# Reading a nanobody interface one mutation at a time

The target is an immunity protein 40 domain-containing protein from Gammaproteobacteria, possibly a single domain of the full protein. The binder is a nanobody (VHH).

Target sequence: MNNLLELYARCGKTLLDIGINEAALPISKIDEAINLFKKNNLLILGGDVYKKGSEGGFEFIYASWSYDSNDIQESILVARDYLEKFKEQDFYVVFVIKLLNHK

Starting nanobody: QVQLQESGGGLVQAGGSLRLSCTYSGQTSDVYSVGWFRQAPGKERETVATIIILLGIAQYADAVKGRFTISRDNAKDTVYLEMNSLKPEDTAVYYCASRGYSSRPREFDNWGQGTQVTVSS

Folding the sequences together gives this model.
């Protein structure tokens, strides 16, 4: 868990200036993030992709996915499959993650 | 359903500090994010700070960065807003709200009743 929090502290970007109460990671950090989700037994429920425009702000590109089950390994495969098409440096990803057996 | 109750509001002089608390109850395992919002008379309600409960990742409005800190204590199902270097323009009713994992994306749909914060010069 601490390594995941450090990744967000180091590389995360706030989306609050476009009205989104989420933190995003650059596409270059997805593999590191997903490995940390797996290590911490975190389920990936879905996410959204944003693009950072030439003005430096974030742009809605209306790209999202969801996973509506409870298999961590399957959720990782779904996420990787969806995100494979977003290879450019200016893409940023919001992950919605949950701890299984929480409380 | 998730119920939220704010506390800690009051009157404070400019430059002072105040801590708000928000305790949530009910279906607490559904809580994805909690936020503090404020509304001054004649103004629209605005986001002050939000926190993703699982990760503890916080976001702040520009007007409060460096002065306010949002935090959570998951053992107590409580979120705090530490407000330092308070200014008269921080005067408002402060609301706590939650967003669940099942909510239509990014909508805070459970709200407390609010607590008044008044900053005098």
């Amino acid at each position: 868990m601490n390594n995941l929090l450090e990744l967000y502290a180091r590389c995360g970007k706030t989306l609050l200036d476009i009205g989104i109460n989420e933190a995003a990671l650059p596409i270059s950090k997805i593999d590191e993030a997903i490995n940390l989700f797996k290590k911490n037994n975190l389920l990936i429920l879905g996410g959204d992709v944003y693009k950072k425009g030439s003005e430096g702000g974030f742009e809605f590109i209306y790209a999202s996915w969801s996973y509506d089950s409870n298999d961590i390994q399957e959720s990782i495969l779904v996420a990787r499959d969806y995100l494979e098409k977003f290879k450019e440096q200016d893409f940023y990803v919001v992950f919605v993650i949950k701890l299984l057996n929480h409380k | 359903q998730v119920q939220l109750q704010e506390s800690g509001g009051g009157l404070v002089q400019a430059g002072g500090s105040l801590r708000l608390s928000c305790t949530y109850s009910g279906q607490t395992s559904d809580v994805y994010s909690v936020g503090w919002f404020r509304q001054a008379p004649g103004k629209e309600r605005e986001t002050v700070a939000t926190i993703i409960i699982l990760l503890g990742i916080a976001q702040y409005a520009d007007a409060v960065k460096g002065r306010f800190t949002i935090s959570r204590d998951n053992a107590k199902d409580t979120v705090y807003l530490e407000m330092n270097s308070l200014k008269p323009e921080d005067t408002a009713v402060y609301y706590c709200a939650s967003r669940g994992y099942s909510s239509r994306p990014r909508e805070f749909d459970n709200w407390g009743q609010g607590t008044q914060v008044t900053v005098s010069s």

The site on the target includes helical residues L4, L5 and Y8, a loop stretch from G12 to E22, and strand residues including L42, L45, D48 and F95 through L99. Numbering is sequential along each chain, with no antibody scheme applied.

However believable they seem, all structures and binding effects here are computed, not measured. Each candidate adds mutations to the parent, the best nanobody so far, and is compared with it.

## 1. What does Q59L do in CDR2?

Prediction: Q59L is expected to enhance affinity. The glutamine hydrogen-bonds to target T14 and the backbone of target E22. Leucine gives up both bonds and a contact with target L16, but packs against target T14, N21 and E22. Nonpolar packing may be worth more here than hydrogen bonds that compete with water. This candidate becomes the parent.

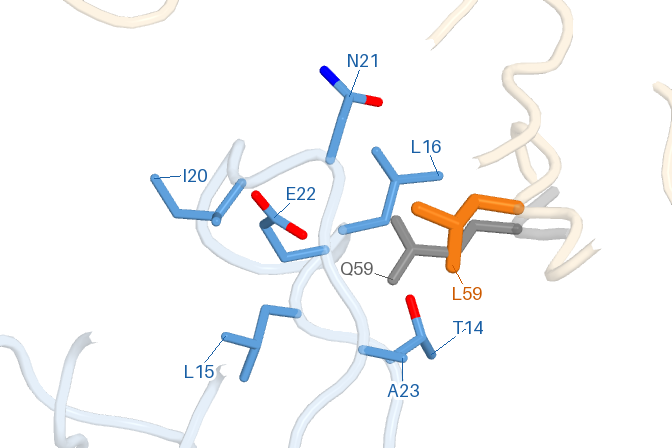
Q59L near target T14, L16, N21 and E22, with the old side chain gray, the new one orange and target residues blue. Dashes in these pictures mark polar contacts in a single prediction; a bond that most other predictions lack is treated as absent in the text.

## 2. What happens with I52V in CDR2?

Prediction: I52V scores below the parent. Isoleucine only grazes target E22 and A23, and valine, one carbon smaller, makes no lasting contact. Binder L55 also loses target Y8, suggesting that position 52 helps support the loop.

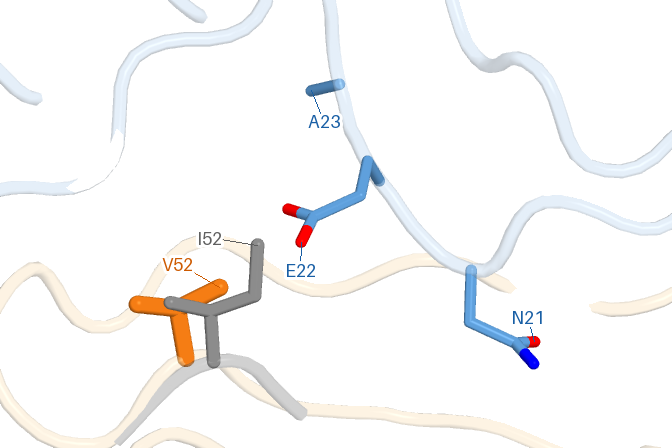
I52V beside target N21, E22 and A23.

## 3. How do S29L, L54Y and I57W fare together?

Prediction: The trio is computed to be strongly unfavorable. In the parent, CDR1 S29 brushes target K98, while in CDR2, L54 lies against target I97 and K98, and I57 against target Y8. The candidate has no reliable modelled pose. All three side chains grow, so crowding is possible, but no single cause can be identified.

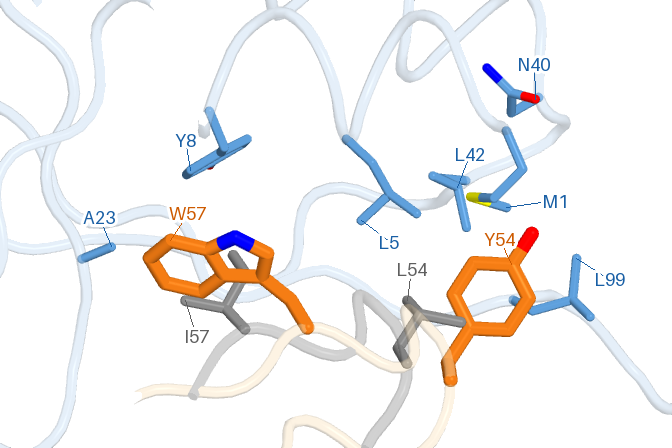
L54Y and I57W with target M1, L5, Y8, L42 and L99.

## 4. What follows from L55Q, Y101W and F108G?

Prediction: These mutations bring a large predicted loss. The parent's CDR2 L55 meets target L4, Y8 and I97. In CDR3, Y101 rests on target L45, V96 and K98 and hydrogen-bonds to the target I97 backbone, while F108 touches target N21. With all three anchors altered, no trustworthy placement emerges, and their effects cannot be separated.

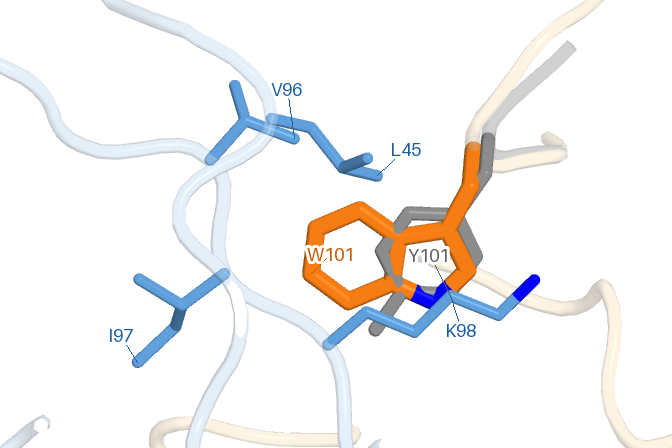
Y101W, overlaid on the parent's pose, with target L45, V96, I97 and K98.

## 5. What do L59Q, R99Y and R104G do?

Prediction: The candidate scores far below the parent. Q59 recovers its hydrogen bonds but undoes the earlier predicted gain. In CDR3, R99 forms a salt bridge with target E22 and a hydrogen bond to the target N21 backbone; tyrosine offers only a hydrogen bond to that glutamate. Binder position 104 has no stable contact either way. Losing the charge pair plausibly contributes, though it is not tested alone.

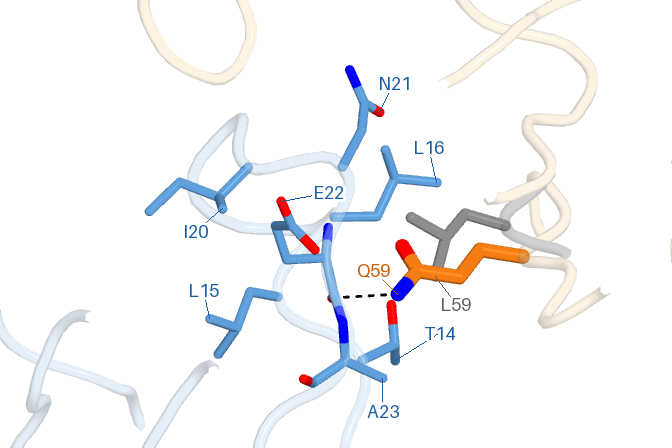
L59Q beside target T14, L16, N21 and E22.

## 6. How does L54I change CDR2?

Prediction: L54I is predicted to bind more weakly. The side chain trades target I97 and K98 for target L99 and H102. Some contacts appear elsewhere, including a hydrogen bond from framework T47 to target N21, but binder Y32 loses target E22 and binder L55 loses target Y8. Branching nearer the backbone may seat the loop differently.

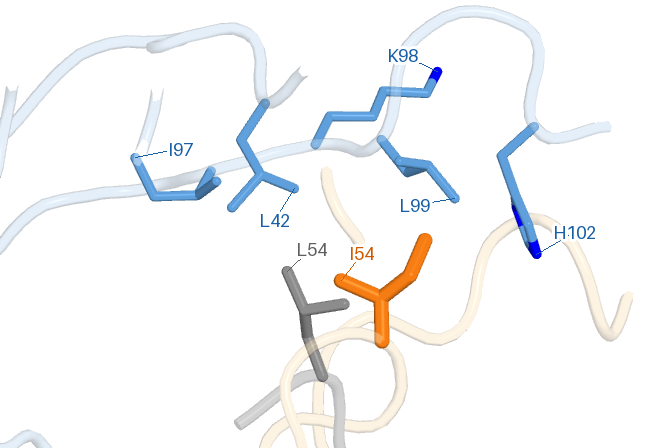
L54I among target I97, K98, L99 and H102.

## 7. What is the effect of Y32W in CDR1?

Prediction: Y32W is expected to reduce affinity. Both rings hydrogen-bond to target E22 and touch target V96, but tryptophan packs against target I97 in place of E22. Binder L59 also gains target L16. These contacts do not clearly explain the result.

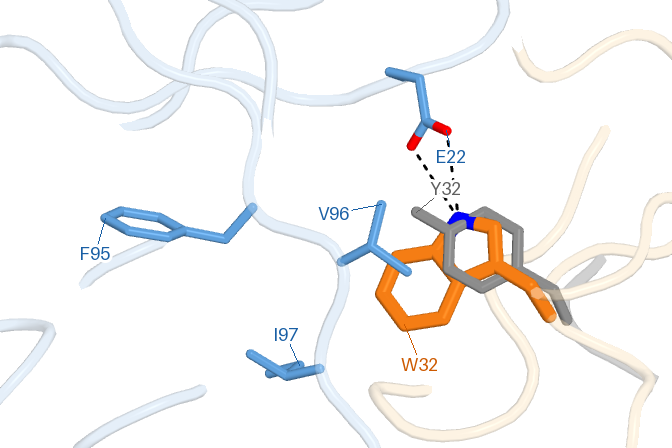
Y32W with target E22, F95, V96 and I97.

## 8. How does L59Q combine with Y101R?

Prediction: The pair is computed to be highly unfavorable. No dependable pose is found. Glutamine at 59 has one in the starting design, which casts suspicion on R101: it replaces an aromatic ring with a positive charge beside hydrophobic target L45 and V96 and positive target K98.

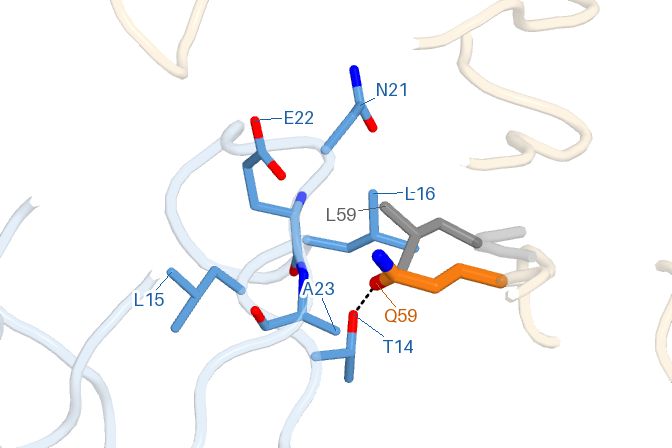
L59Q near target T14, L16, N21 and E22.

## 9. What does I52R do?

Prediction: I52R gives a predicted loss. Where isoleucine hardly reaches the target, arginine forms a salt bridge with target E22 and a hydrogen bond to the target F95 backbone. However, binder L55 loses target L4 and Y8. As with valine, disturbed loop packing may be the cost, and the new polar bonds apparently do not repay it.

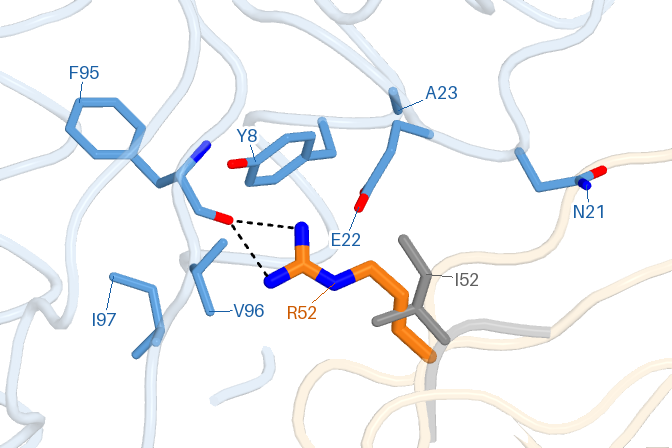
I52R with target Y8, E22, A23 and F95.

## 10. What comes of S29V, Y101L and F108Y?

Prediction: This combination is expected to reduce affinity sharply. V29 reaches target H102, and Y108 keeps target N21. L101 retains only target L45, losing the tyrosine's other packing and its backbone hydrogen bond. Binder Y32 and L55 also lose target E22 and Y8, respectively. Position 101 is a likely contributor, but it is not isolated.

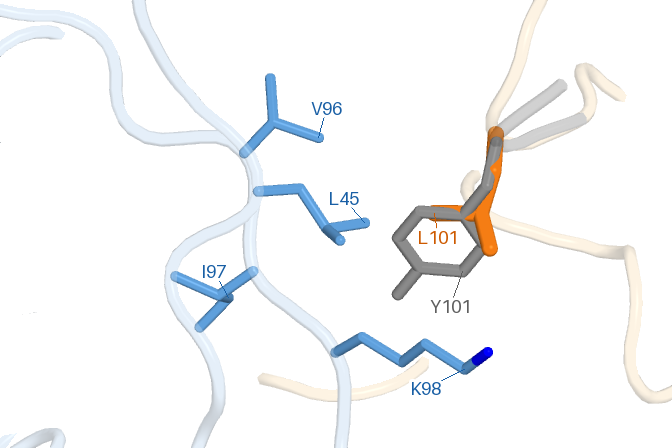
Y101L against target L45, V96, I97 and K98.

## 11. How do L55I, L59T and R106P behave?

Prediction: Together they score well below the parent. The candidate cannot be placed with confidence. Two packing leucines in CDR2 change shape, and CDR3 loses the arginine that forms a salt bridge with target D48. Any of these changes could be responsible.

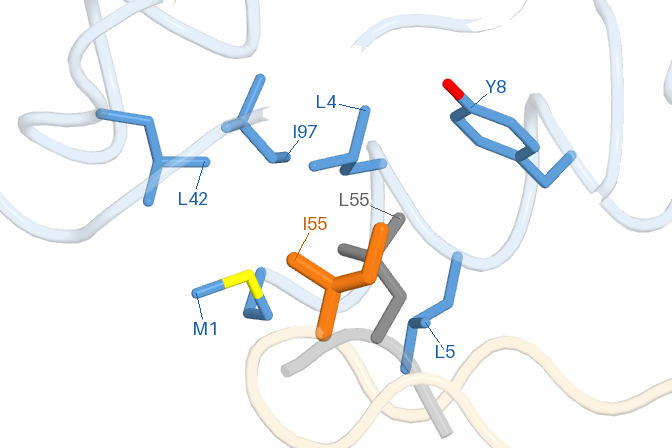
L55I with target L4, L5, Y8 and I97.

## 12. What about L54Q, L55M and I57W, all in CDR2?

Prediction: The candidate is predicted to bind much more weakly. Q54 leaves target I97 and K98 for target L99, hydrogen-bonding to its backbone. M55 trades target L4 and Y8 for target M1 and L42, while W57 touches target L5 and Y8. The nanobody shifts, and despite new contacts elsewhere, binder Y32 loses target E22 and binder Y101 loses target V96. Reshaping this loop seems to disturb the others.

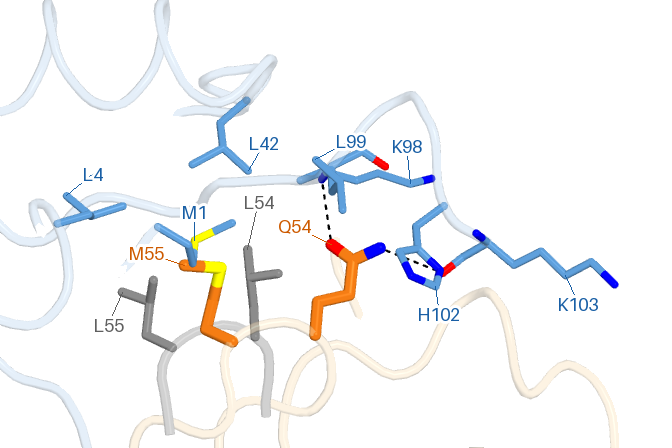
L55M and L54Q near target M1, L4, L42 and L99.

## 13. What does L55H do on its own?

Prediction: L55H causes a large predicted loss. Histidine keeps target I97 and picks up target M1, but lets go of target L4 and Y8. Binder I57 gains target L5. A flat, polar ring probably fits this hydrophobic patch between helix and strand less well than leucine.

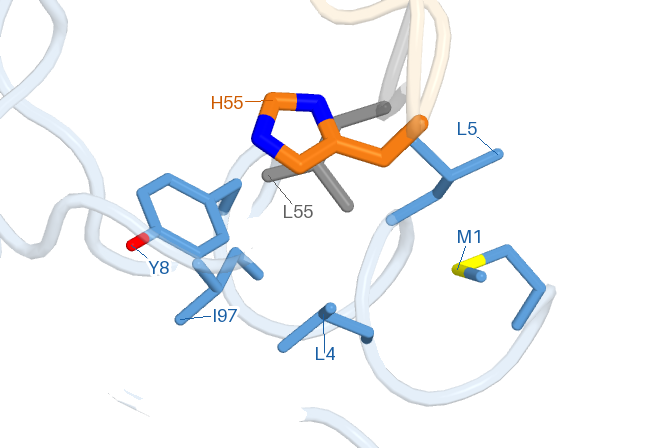
L55H among target M1, L4, Y8 and I97.

## 14. How does L59Y compare?

Prediction: L59Y is computed to be unfavorable. Tyrosine keeps target T14 and E22 but exchanges target N21 for A23, and binder R106 gains target I20. Like glutamine, it misses the asparagine that leucine touches, hinting that an aliphatic shape suits this spot.

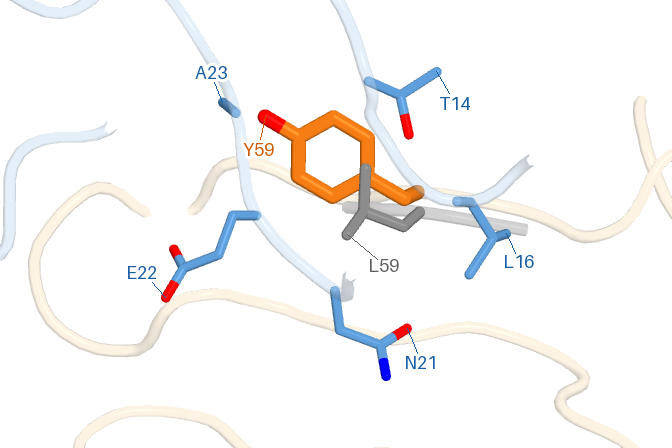
L59Y beside target T14, N21, E22 and A23.

## 15. What is the effect of Y101H in CDR3?

Prediction: Y101H scores far below the parent. The smaller ring still touches target L45 and K98 but loses target V96 and the hydrogen bond to the target I97 backbone. Binder Y32 gains a bond to the target F95 backbone, while binder L55 loses target Y8. This single mutation suggests that tyrosine's reach and hydrogen bonding matter here.

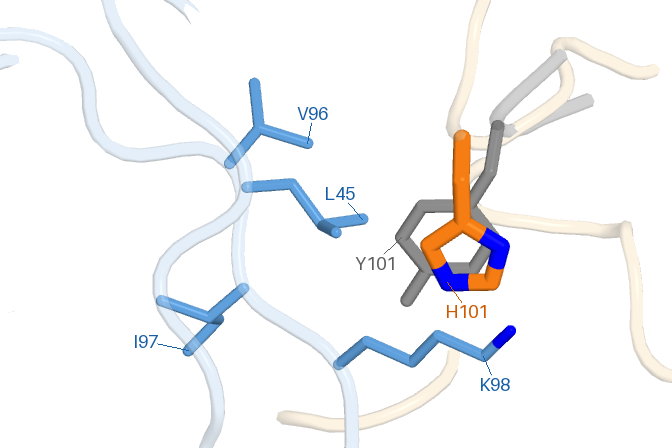
Y101H with target L45, V96, I97 and K98.

## 16. What do A58P, L59M and S102G do together?

Prediction: The candidate is predicted to bind more tightly. M59 keeps leucine's partners and adds target L16, and binder R106 gains target I20. Neither P58 in CDR2 nor G102 in CDR3 holds a lasting target contact, as before, though they could alter backbone shape. Credit cannot be divided, and all three pass into the new parent.

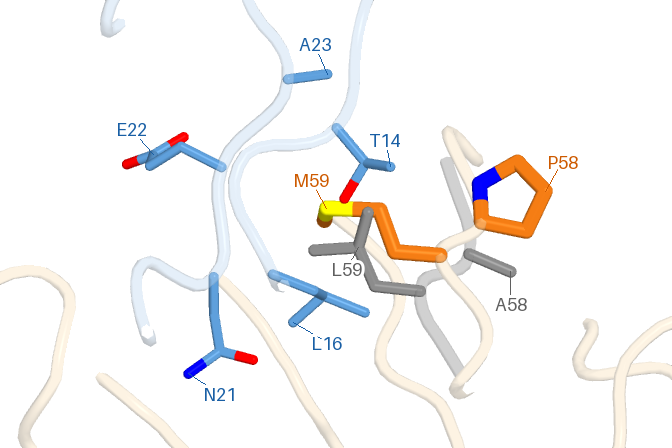
L59M and A58P near target T14, L16, N21 and E22.

## 17. What follows from I57F with M59L?

Prediction: The pair brings a predicted gain. Isoleucine at 57 touches only target Y8, whereas phenylalanine spans target Y8, G12, T14 and A23. L59 keeps all of methionine's partners. Binder T50 gains a hydrogen bond to target N21 and binder I52 settles against target E22 and A23, while binder R106 loses target I20. The ring's wider coverage is a plausible cause, though untested alone. Both mutations carry forward.

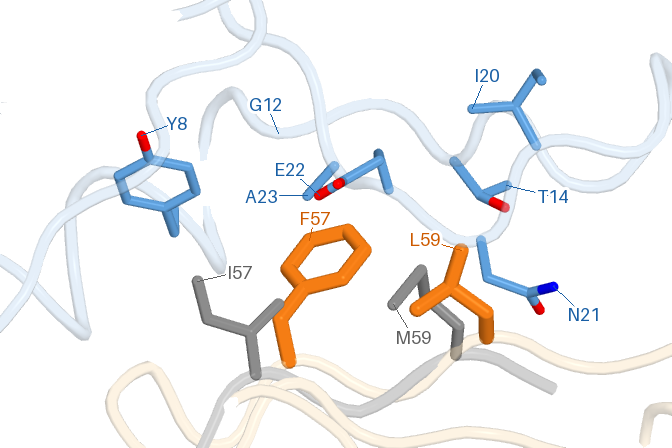
M59L and I57F with target Y8, G12, T14, N21, E22 and A23.

## 18. How does L54F fare?

Prediction: L54F is expected to reduce affinity substantially. In this parent, L54 sits against target M1, L42 and I97. Phenylalanine swaps target M1 for L4, and the pose moves. New contacts form elsewhere, but those just gained by binder T50 and I52 disappear. The ring may be too bulky to leave the loop seated.

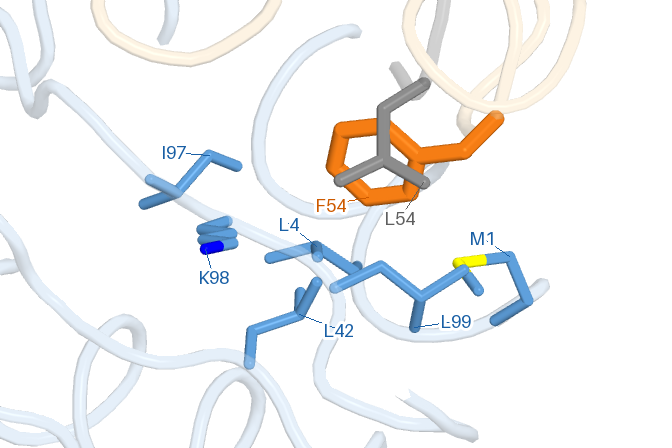
L54F among target M1, L4, L42 and I97.

## 19. What does D30P do in CDR1?

Prediction: D30P scores about level with the parent. Aspartate has no persistent contact, while proline touches target K98 and H102. Binder L54 loses target L42, so the changes may offset each other. The parent is retained.

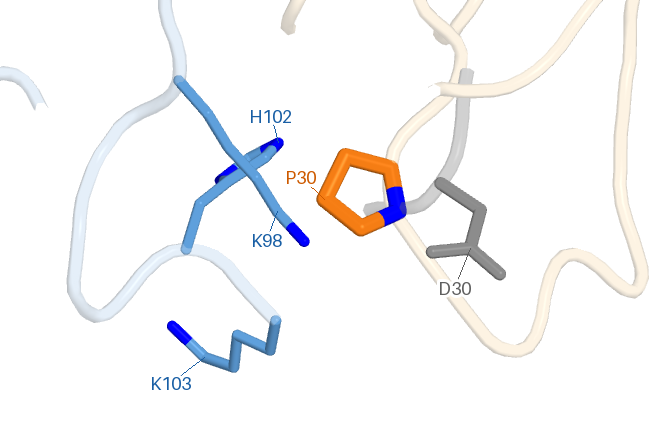
D30P beside target K98, H102 and K103.

## Which design comes out on top?

Candidate 17 is the best overall, scoring far above the start with a confidently modelled interface. Its net mutations are I57F, A58P, Q59L and S102G.

Final nanobody: QVQLQESGGGLVQAGGSLRLSCTYSGQTSDVYSVGWFRQAPGKERETVATIIILLGFPLYADAVKGRFTISRDNAKDTVYLEMNSLKPEDTAVYYCASRGYGSRPREFDNWGQGTQVTVSS

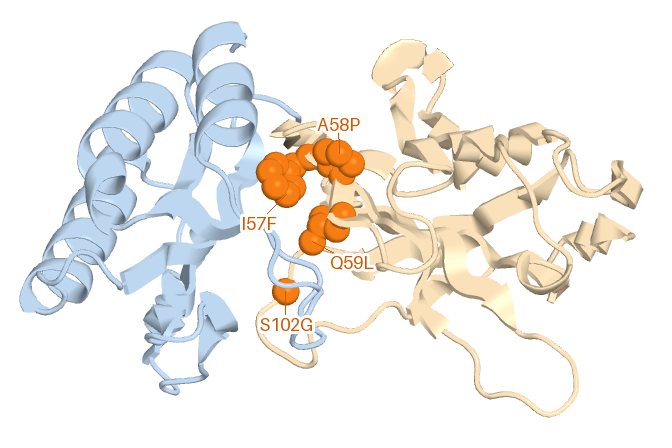
The final complex, with the target pale blue, the binder pale orange and side chains that differ from the start as orange spheres.

## What does this target want from a binder?

The predictions favor a closely fitted hydrophobic CDR2. Leucines at binder 54 and 55 cover the patch formed by target M1, L4, L5, Y8, L42 and I97, with isoleucine at 52 apparently supporting the loop. Phenylalanine at binder 57 bridges target Y8 and the nearby loop, and an aliphatic side chain at 59 lies against target T14, L16, N21 and E22.

In CDR3, they favor tyrosine at 101, which combines packing on the target's strands with a backbone hydrogen bond. The best design also keeps binder Y32 and R99 on target E22, F108 on target N21 and R106 paired with target D48, although the last three are only mutated in combinations.

The predictions argue against histidine at binder 55 or 101, isoleucine or phenylalanine at 54, valine or arginine at 52, tryptophan at 32, and glutamine or tyrosine at 59. Above all, they disfavor changes that pull binder L55 off target Y8, even when new polar bonds appear elsewhere.